Researcher: How does the starting minibinder sit on its target, a thioredoxin-dependent peroxiredoxin?

Target: MPKPPEPGSRAPEFTLPGVLLEEDIAERRDYRLTEAKGSPLVLVFYPGDDTAVCTKQLCSYTSDLDRFKDLGATVWGVSPQDLDSHERFARKHRLAFPLLADTDRAIARAYGIAVPGLGLRRSVFILDGDGTVRWKHVALAGLTFQHSDTLAAQLAALRD

Starting design: SDYFNFEGVPKSELMIELVMFFDWFKNYVEKNKLSASDKDARELFAYVYDALRYFDRNFPGETGNYELQKKMYAELKKEYPELYKKYKQ

The predicted pose of the binder on its target:
């Protein structure tokens, strides 16, 4: 089984269907990791839509999107639920970044975070503009999540 | 570490997460009536046991966690002896 990519290694490539809610309009399209090149990416793997920890995590990142943008970064969320579930989740909580559907968990397996029965381990990977992993956090049980302050500090470190 | 990044997280919170995962593992095996012949059970056992070893390696001699970790090791070996045997192979 693959291990999570280490800082300094290239993030596994993917194409996943995703949904983005903007001004009450949900747009669905395929998201390719290669399209994020040229700027940092905060890649957020979360186990499930509309669960307490996932909601708190993604709402907090939505609240801090301008802060991430000022640091040059975009944010993508990834979980096993389908786009209908993702769209409901985004509408319910006003989530303002793309939610990608890894319905067969192939990408979670490629990132070494798939767990039988649970789906996946809550994880955040910060990629630089070349698609290289610069920082990661892979939870054991996912009881807590990485705070926006931690992510912002890591993004700021890329610019130095 | 290769599997777990706990930098900046208080070790008491790390231990709580390990306890939650340990309890989840036990309930999952019991609910689904899994045994050492089941690949999922073997992989989950390895995950839990490796997590315990990770904590031992990175937080050796921590008195606040020692008795709980010792109990979890003993329980895994005693209650899941065939899974432990497979893990050691």
């Amino acid at each position: 089984m693959p291990k999570p990519p280490e800082p300094g290694s290239r993030a596994p490539e993917f194409t996943l269907p995703g949904v983005l809610l903007e001004e009450d309009i949900a747009e669905r399209r395929d998201y390719r990791l290669t399209e994020a090149k040229g700027s940092p990416l905060v890649l957020v793997f979360y186990p499930g839509d509309d669960t307490a920890v996932c909601t708190k995590q993604l709402c907090s990142y939505t609240s801090d999107l301008d802060r991430f943008k000022d640091l040059g970064a975009t944010v993508w969320g990834v979980s096993p639920q389908d786009l209908d579930s993702h769209e409901r989740f985004a509408r319910k909580h006003r989530l303002a970044f793309p939610l990608l559907a890894d319905t067969d968990r192939a990408i979670a397996r490629a990132y070494g975070i798939a767990v039988p029965g649970l789906g996946l381990r809550r994880s955040v990977f910060i990629l630089d503009g070349d698609g290289t992993v610069r920082w990661k956090h892979v939870a054991l049980a996912g009881l807590t999540f990485q705070h926006s302050d931690t992510l912002a500090a890591q993004l700021a470190a890329l610019r130095d | 570490s290769d599997y777990f990044n706990f930098e900046g997280v208080p070790k008491s919170e790390l231990m709580i997460e390990l306890v939650m995962f340990f309890d989840w593992f036990k309930n999952y095996v019991e609910k689904n009536k899994l045994s050492a012949s089941d690949k999922d059970a073997r992989e989950l056992f390895a995950y839990v046991y490796d997590a315990l070893r990770y904590f031992d390696r990175n937080f050796p001699g921590e008195t606040g966690n020692y008795e709980l970790q010792k109990k979890m090791y003993a329980e895994l070996k005693k209650e899941y002896p065939e899974l432990y045997k497979k893990y050691k192979q």

Modeller: Every structure and outcome here is computed, not measured. Two binder helices and the N-terminal loop lie mainly against target loops. Binder Phe4, Phe6, Leu18, Phe21 and Ala51 gather around target Leu140, while binder Trp24, Tyr28 and Asp40 meet target Pro116 to Leu118.

Researcher: Binder Trp24 touches target Gly117 and Leu118. What does changing tryptophan 24 to methionine do?

Modeller: The candidate scores about level with the start, which stays the current lead. Methionine keeps only Leu118, but binder Tyr28 and Leu44 also reach that leucine, perhaps compensating.

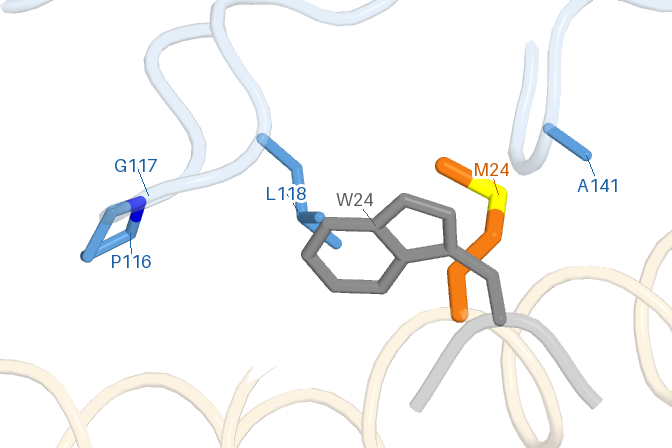
Tryptophan 24 (gray) to methionine (orange), with target Pro116, Gly117, Leu118 and Ala141 in blue. Each close-up shows one of several predicted models, with close polar atoms joined by dashes; only those that persist from model to model count as bonds in the text.

Researcher: And glutamate 17 to isoleucine? The glutamate hydrogen-bonds to target Leu143 and Thr144.

Modeller: That scores below the start, and its placement is uncertain. Isoleucine cannot accept hydrogen bonds from the loop's backbone as a carboxylate can, which probably costs an anchor.

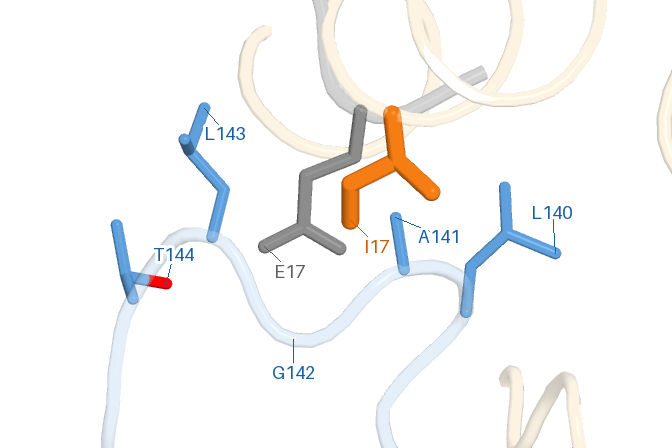
Glutamate 17 to isoleucine, overlaid on the earlier pose, beside target Leu140 to Thr144.

Researcher: Binder Met20 rests against target Leu143. What about methionine 20 to tyrosine?

Modeller: It scores above the start and becomes the current lead. Tyrosine keeps Leu143 and adds target Ala141, so its broad ring may cover this nonpolar patch better.

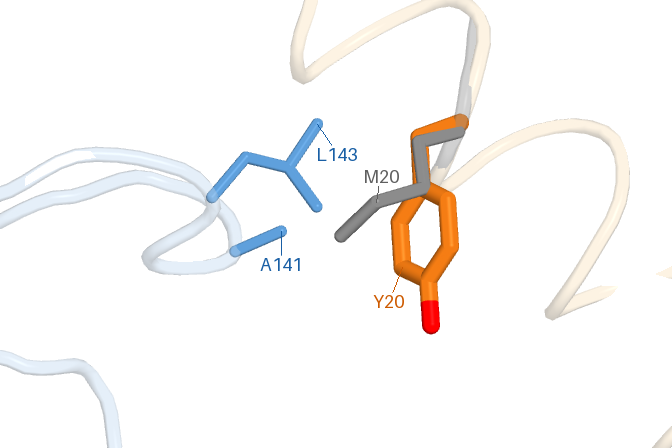
Methionine 20 to tyrosine, with target Ala141 and Leu143.

Researcher: Next is phenylalanine 21 to leucine, where the ring now touches target Leu118 and Leu140.

Modeller: This candidate scores far above the current lead and replaces it. Leucine contacts target Leu140 and Ala141, and binder Glu17 regains hydrogen bonds to target Thr144. A smaller hydrophobic side chain may let the helix seat better.

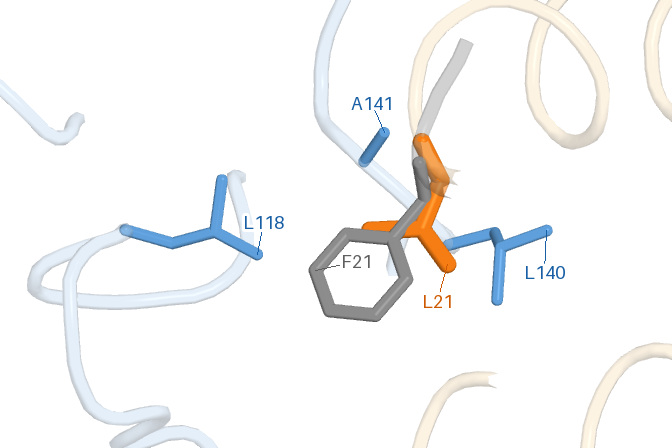
Phenylalanine 21 to leucine, among target Leu118, Leu140 and Ala141.

Researcher: Back at the contact with target Gly117 and Leu118, how does tryptophan 24 to glutamine fare?

Modeller: About the same, so tryptophan stays. Glutamine retains Leu118, which binder Leu21 now touches too. The large ring seems dispensable.

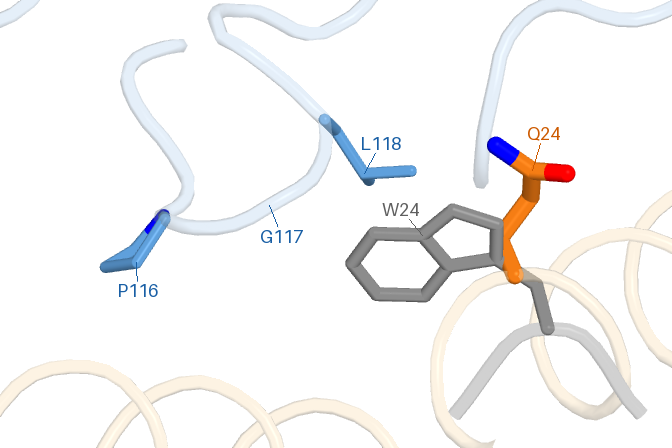
Tryptophan 24 to glutamine, beside target Pro116, Gly117 and Leu118.

Researcher: Binder Glu13 only grazes target His137, Thr144 and Gln146. What comes of glutamate 13 to tyrosine?

Modeller: It scores below the current lead. Tyrosine finds no lasting partner. Binder Asn5 loses its hydrogen bond to target Glu6, and binder Leu21 leaves target Ala141, though neither loss clearly explains the result.

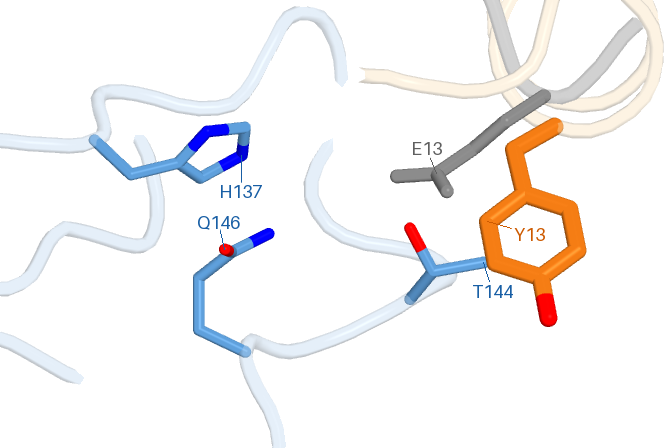
Glutamate 13 to tyrosine, with target His137, Thr144 and Gln146.

Researcher: What about tyrosine 47 to valine? The tyrosine lies against target Val115, Arg121 and Leu140, hydrogen-bonding to Arg121 and the Leu140 backbone.

Modeller: Valine scores far below the current lead, with no dependable binding arrangement predicted. It likely lacks both the reach and the hydroxyl needed to bridge the two target loops.

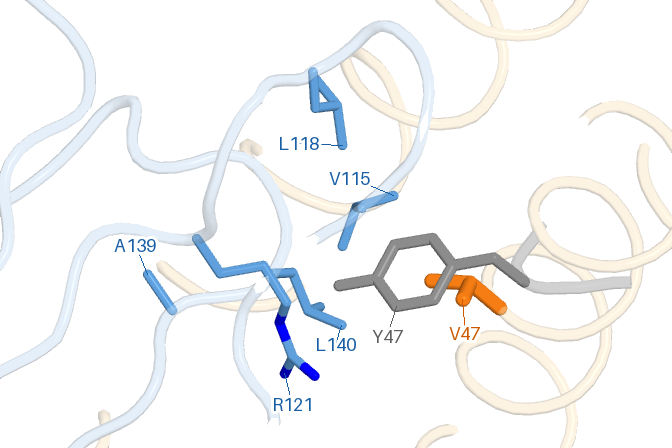
Tyrosine 47 to valine, with target Val115, Arg121 and Leu140.

Researcher: Binder Glu43 touches target Pro116. And glutamate 43 to tyrosine?

Modeller: The score is essentially unchanged, and glutamate stays. Tyrosine keeps Pro116 and adds target Met1, but a probably mobile chain end may offer little.

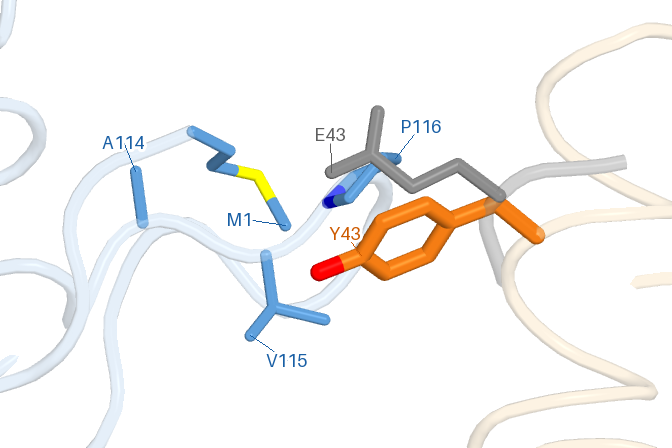
Glutamate 43 to tyrosine, near target Met1 and Pro116.

Researcher: Binder Phe6 sits against target Ala139 and Leu140. How does phenylalanine 6 to tyrosine score?

Modeller: Below the current lead. Tyrosine keeps both contacts and adds hydrogen bonds to target Arg121 and the backbone of Val138 and Leu140. These may not repay the cost of stripping water from its hydroxyl.

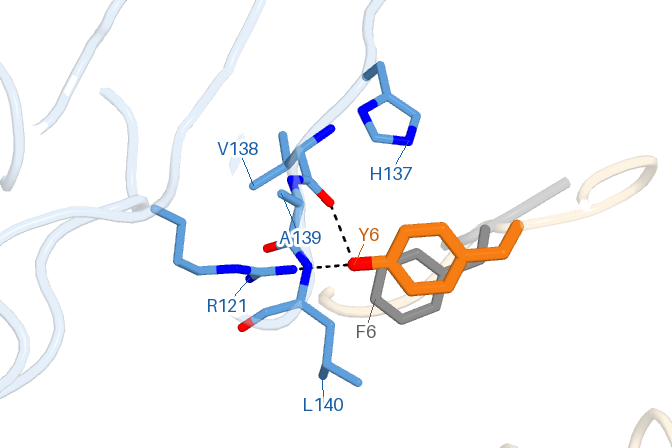
Phenylalanine 6 to tyrosine, with target Arg121, Val138, Ala139 and Leu140.

Researcher: And phenylalanine 6 to asparagine, starting from those same contacts?

Modeller: That also scores below the current lead. Asparagine hydrogen-bonds to target Lys136 and the Val138 backbone but leaves Ala139 and Leu140. Both candidates suggest this spot prefers a purely nonpolar ring.

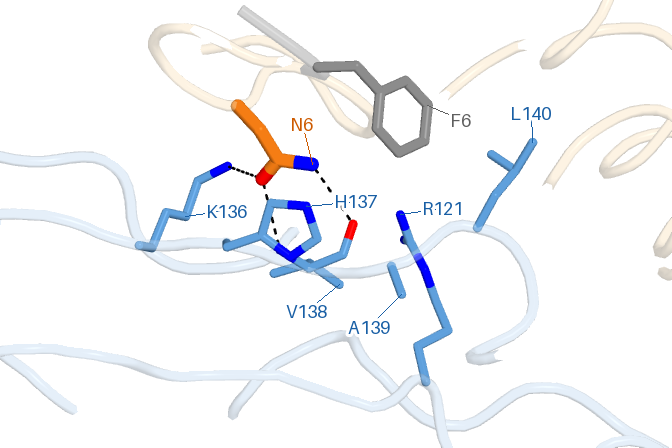
Phenylalanine 6 to asparagine, along target Lys136 to Leu140.

Researcher: Binder Tyr28 meets target Gly117. What does tyrosine 28 to phenylalanine do?

Modeller: The two score about equally, so tyrosine remains. Phenylalanine still meets Gly117, suggesting the hydroxyl contributes little.

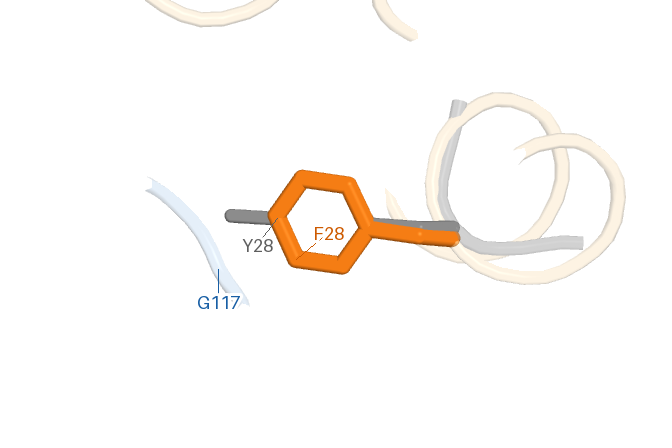
Tyrosine 28 to phenylalanine, beside target Gly117.

Researcher: Next is leucine 21 to glycine, where leucine contacts target Leu140 and Ala141.

Modeller: Glycine scores far below the current lead, and the binder cannot be placed reliably. Removing the side chain probably leaves a hydrophobic gap and may loosen the helix.

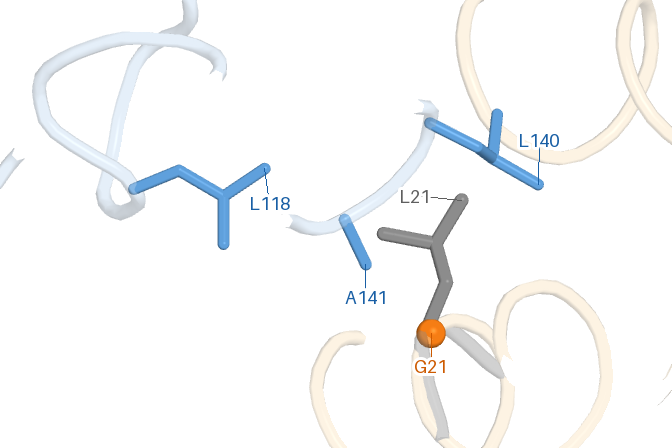
Leucine 21 to glycine, overlaid on the earlier pose, with target Leu118, Leu140 and Ala141.

Researcher: Binder Trp24 still touches target Gly117 and Leu118. What about tryptophan 24 to methionine in the current lead?

Modeller: Here it scores above the current lead and is carried forward. Methionine holds both contacts, while binder Leu21 gains target Leu118 and binder Tyr28 gains target Pro116, though some contacts elsewhere disappear. The same change was neutral earlier, so this flexible side chain's fit apparently depends on binder Tyr20, Leu21 or both.

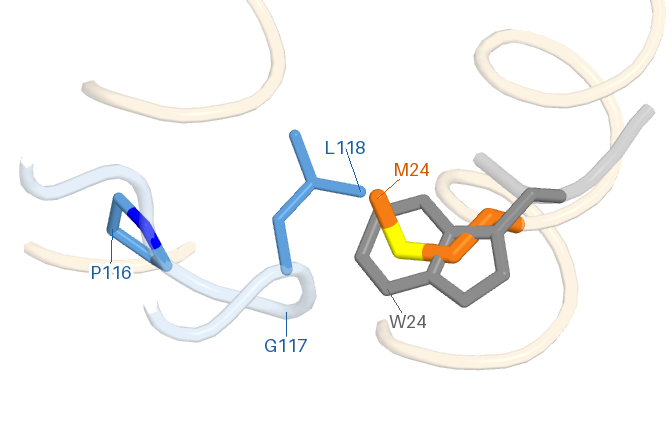
Tryptophan 24 to methionine, with target Pro116, Gly117 and Leu118.

Researcher: Binder Phe4 leans on target Leu140. How does phenylalanine 4 to aspartate fare?

Modeller: It scores below the current lead. Aspartate makes no persistent contact, and binder Tyr3 and Phe6 lose contacts too. A charge likely suits this nonpolar spot poorly, unsettling the binder's loop.

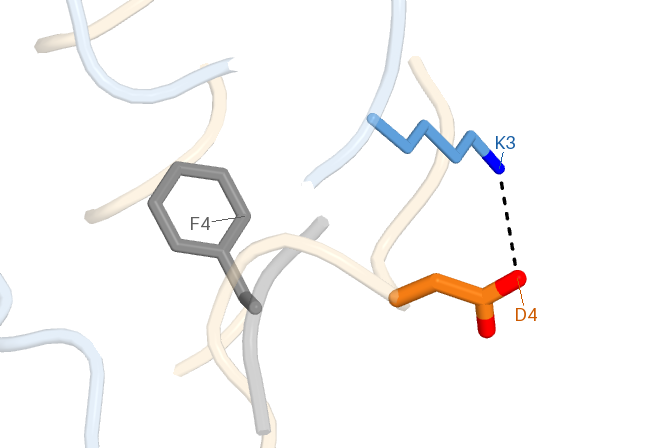
Phenylalanine 4 to aspartate, with the old binder overlaid on the new pose, and target Lys3.

Researcher: And leucine 21 to glutamine? The leucine now touches target Leu118 and Leu140.

Modeller: That candidate scores far below the current lead, with no trustworthy placement. Glutamine is roughly leucine's size, so the likely problem is a polar amide between two target leucines.

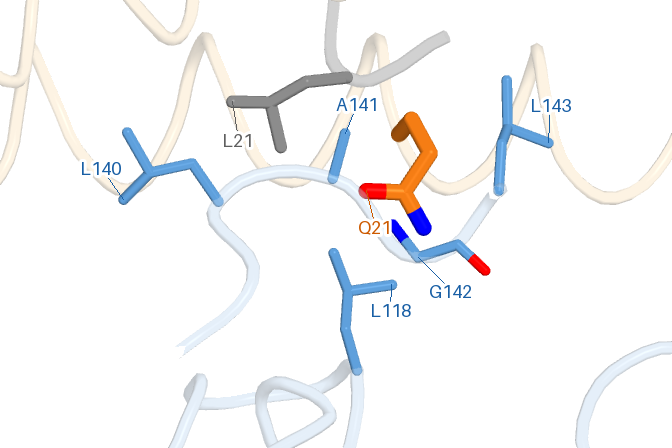
Leucine 21 to glutamine, with target Leu118 and Leu140 to Leu143.

Researcher: Which design ranks highest overall?

Modeller: The one combining methionine 20 to tyrosine, phenylalanine 21 to leucine and tryptophan 24 to methionine. It scores far above the start, and its interface is predicted with confidence.

Final design: SDYFNFEGVPKSELMIELVYLFDMFKNYVEKNKLSASDKDARELFAYVYDALRYFDRNFPGETGNYELQKKMYAELKKEYPELYKKYKQ

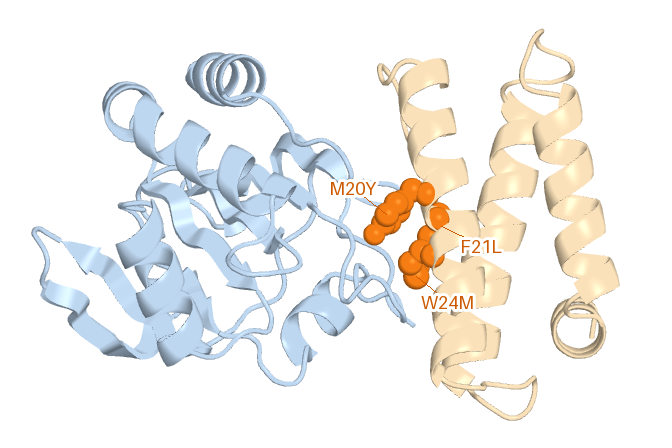
The final complex, target pale blue and binder pale orange, with the changed side chains Tyr20, Leu21 and Met24 as orange spheres.

Researcher: So what does this target want from a binder?

Modeller: The predictions favor nonpolar cover around target Leu118, Leu140 and Leu143. On the binder, that means leucine at 21, phenylalanines at 4 and 6, tyrosine at 20 and, in that setting, methionine at 24. They also favor two polar anchors: binder Glu17 against the target backbone from Leu140 to Thr144, and binder Tyr47 bridging target Arg121 and Leu140. Binder positions 28 and 43 tolerate the aromatic changes tried.

They disfavor replacing either anchor with a small hydrophobic residue, putting phenylalanine, glycine or glutamine at 21, or placing tyrosine at 13. Added polarity at 4 or 6 is also best avoided, even where it brings new hydrogen bonds.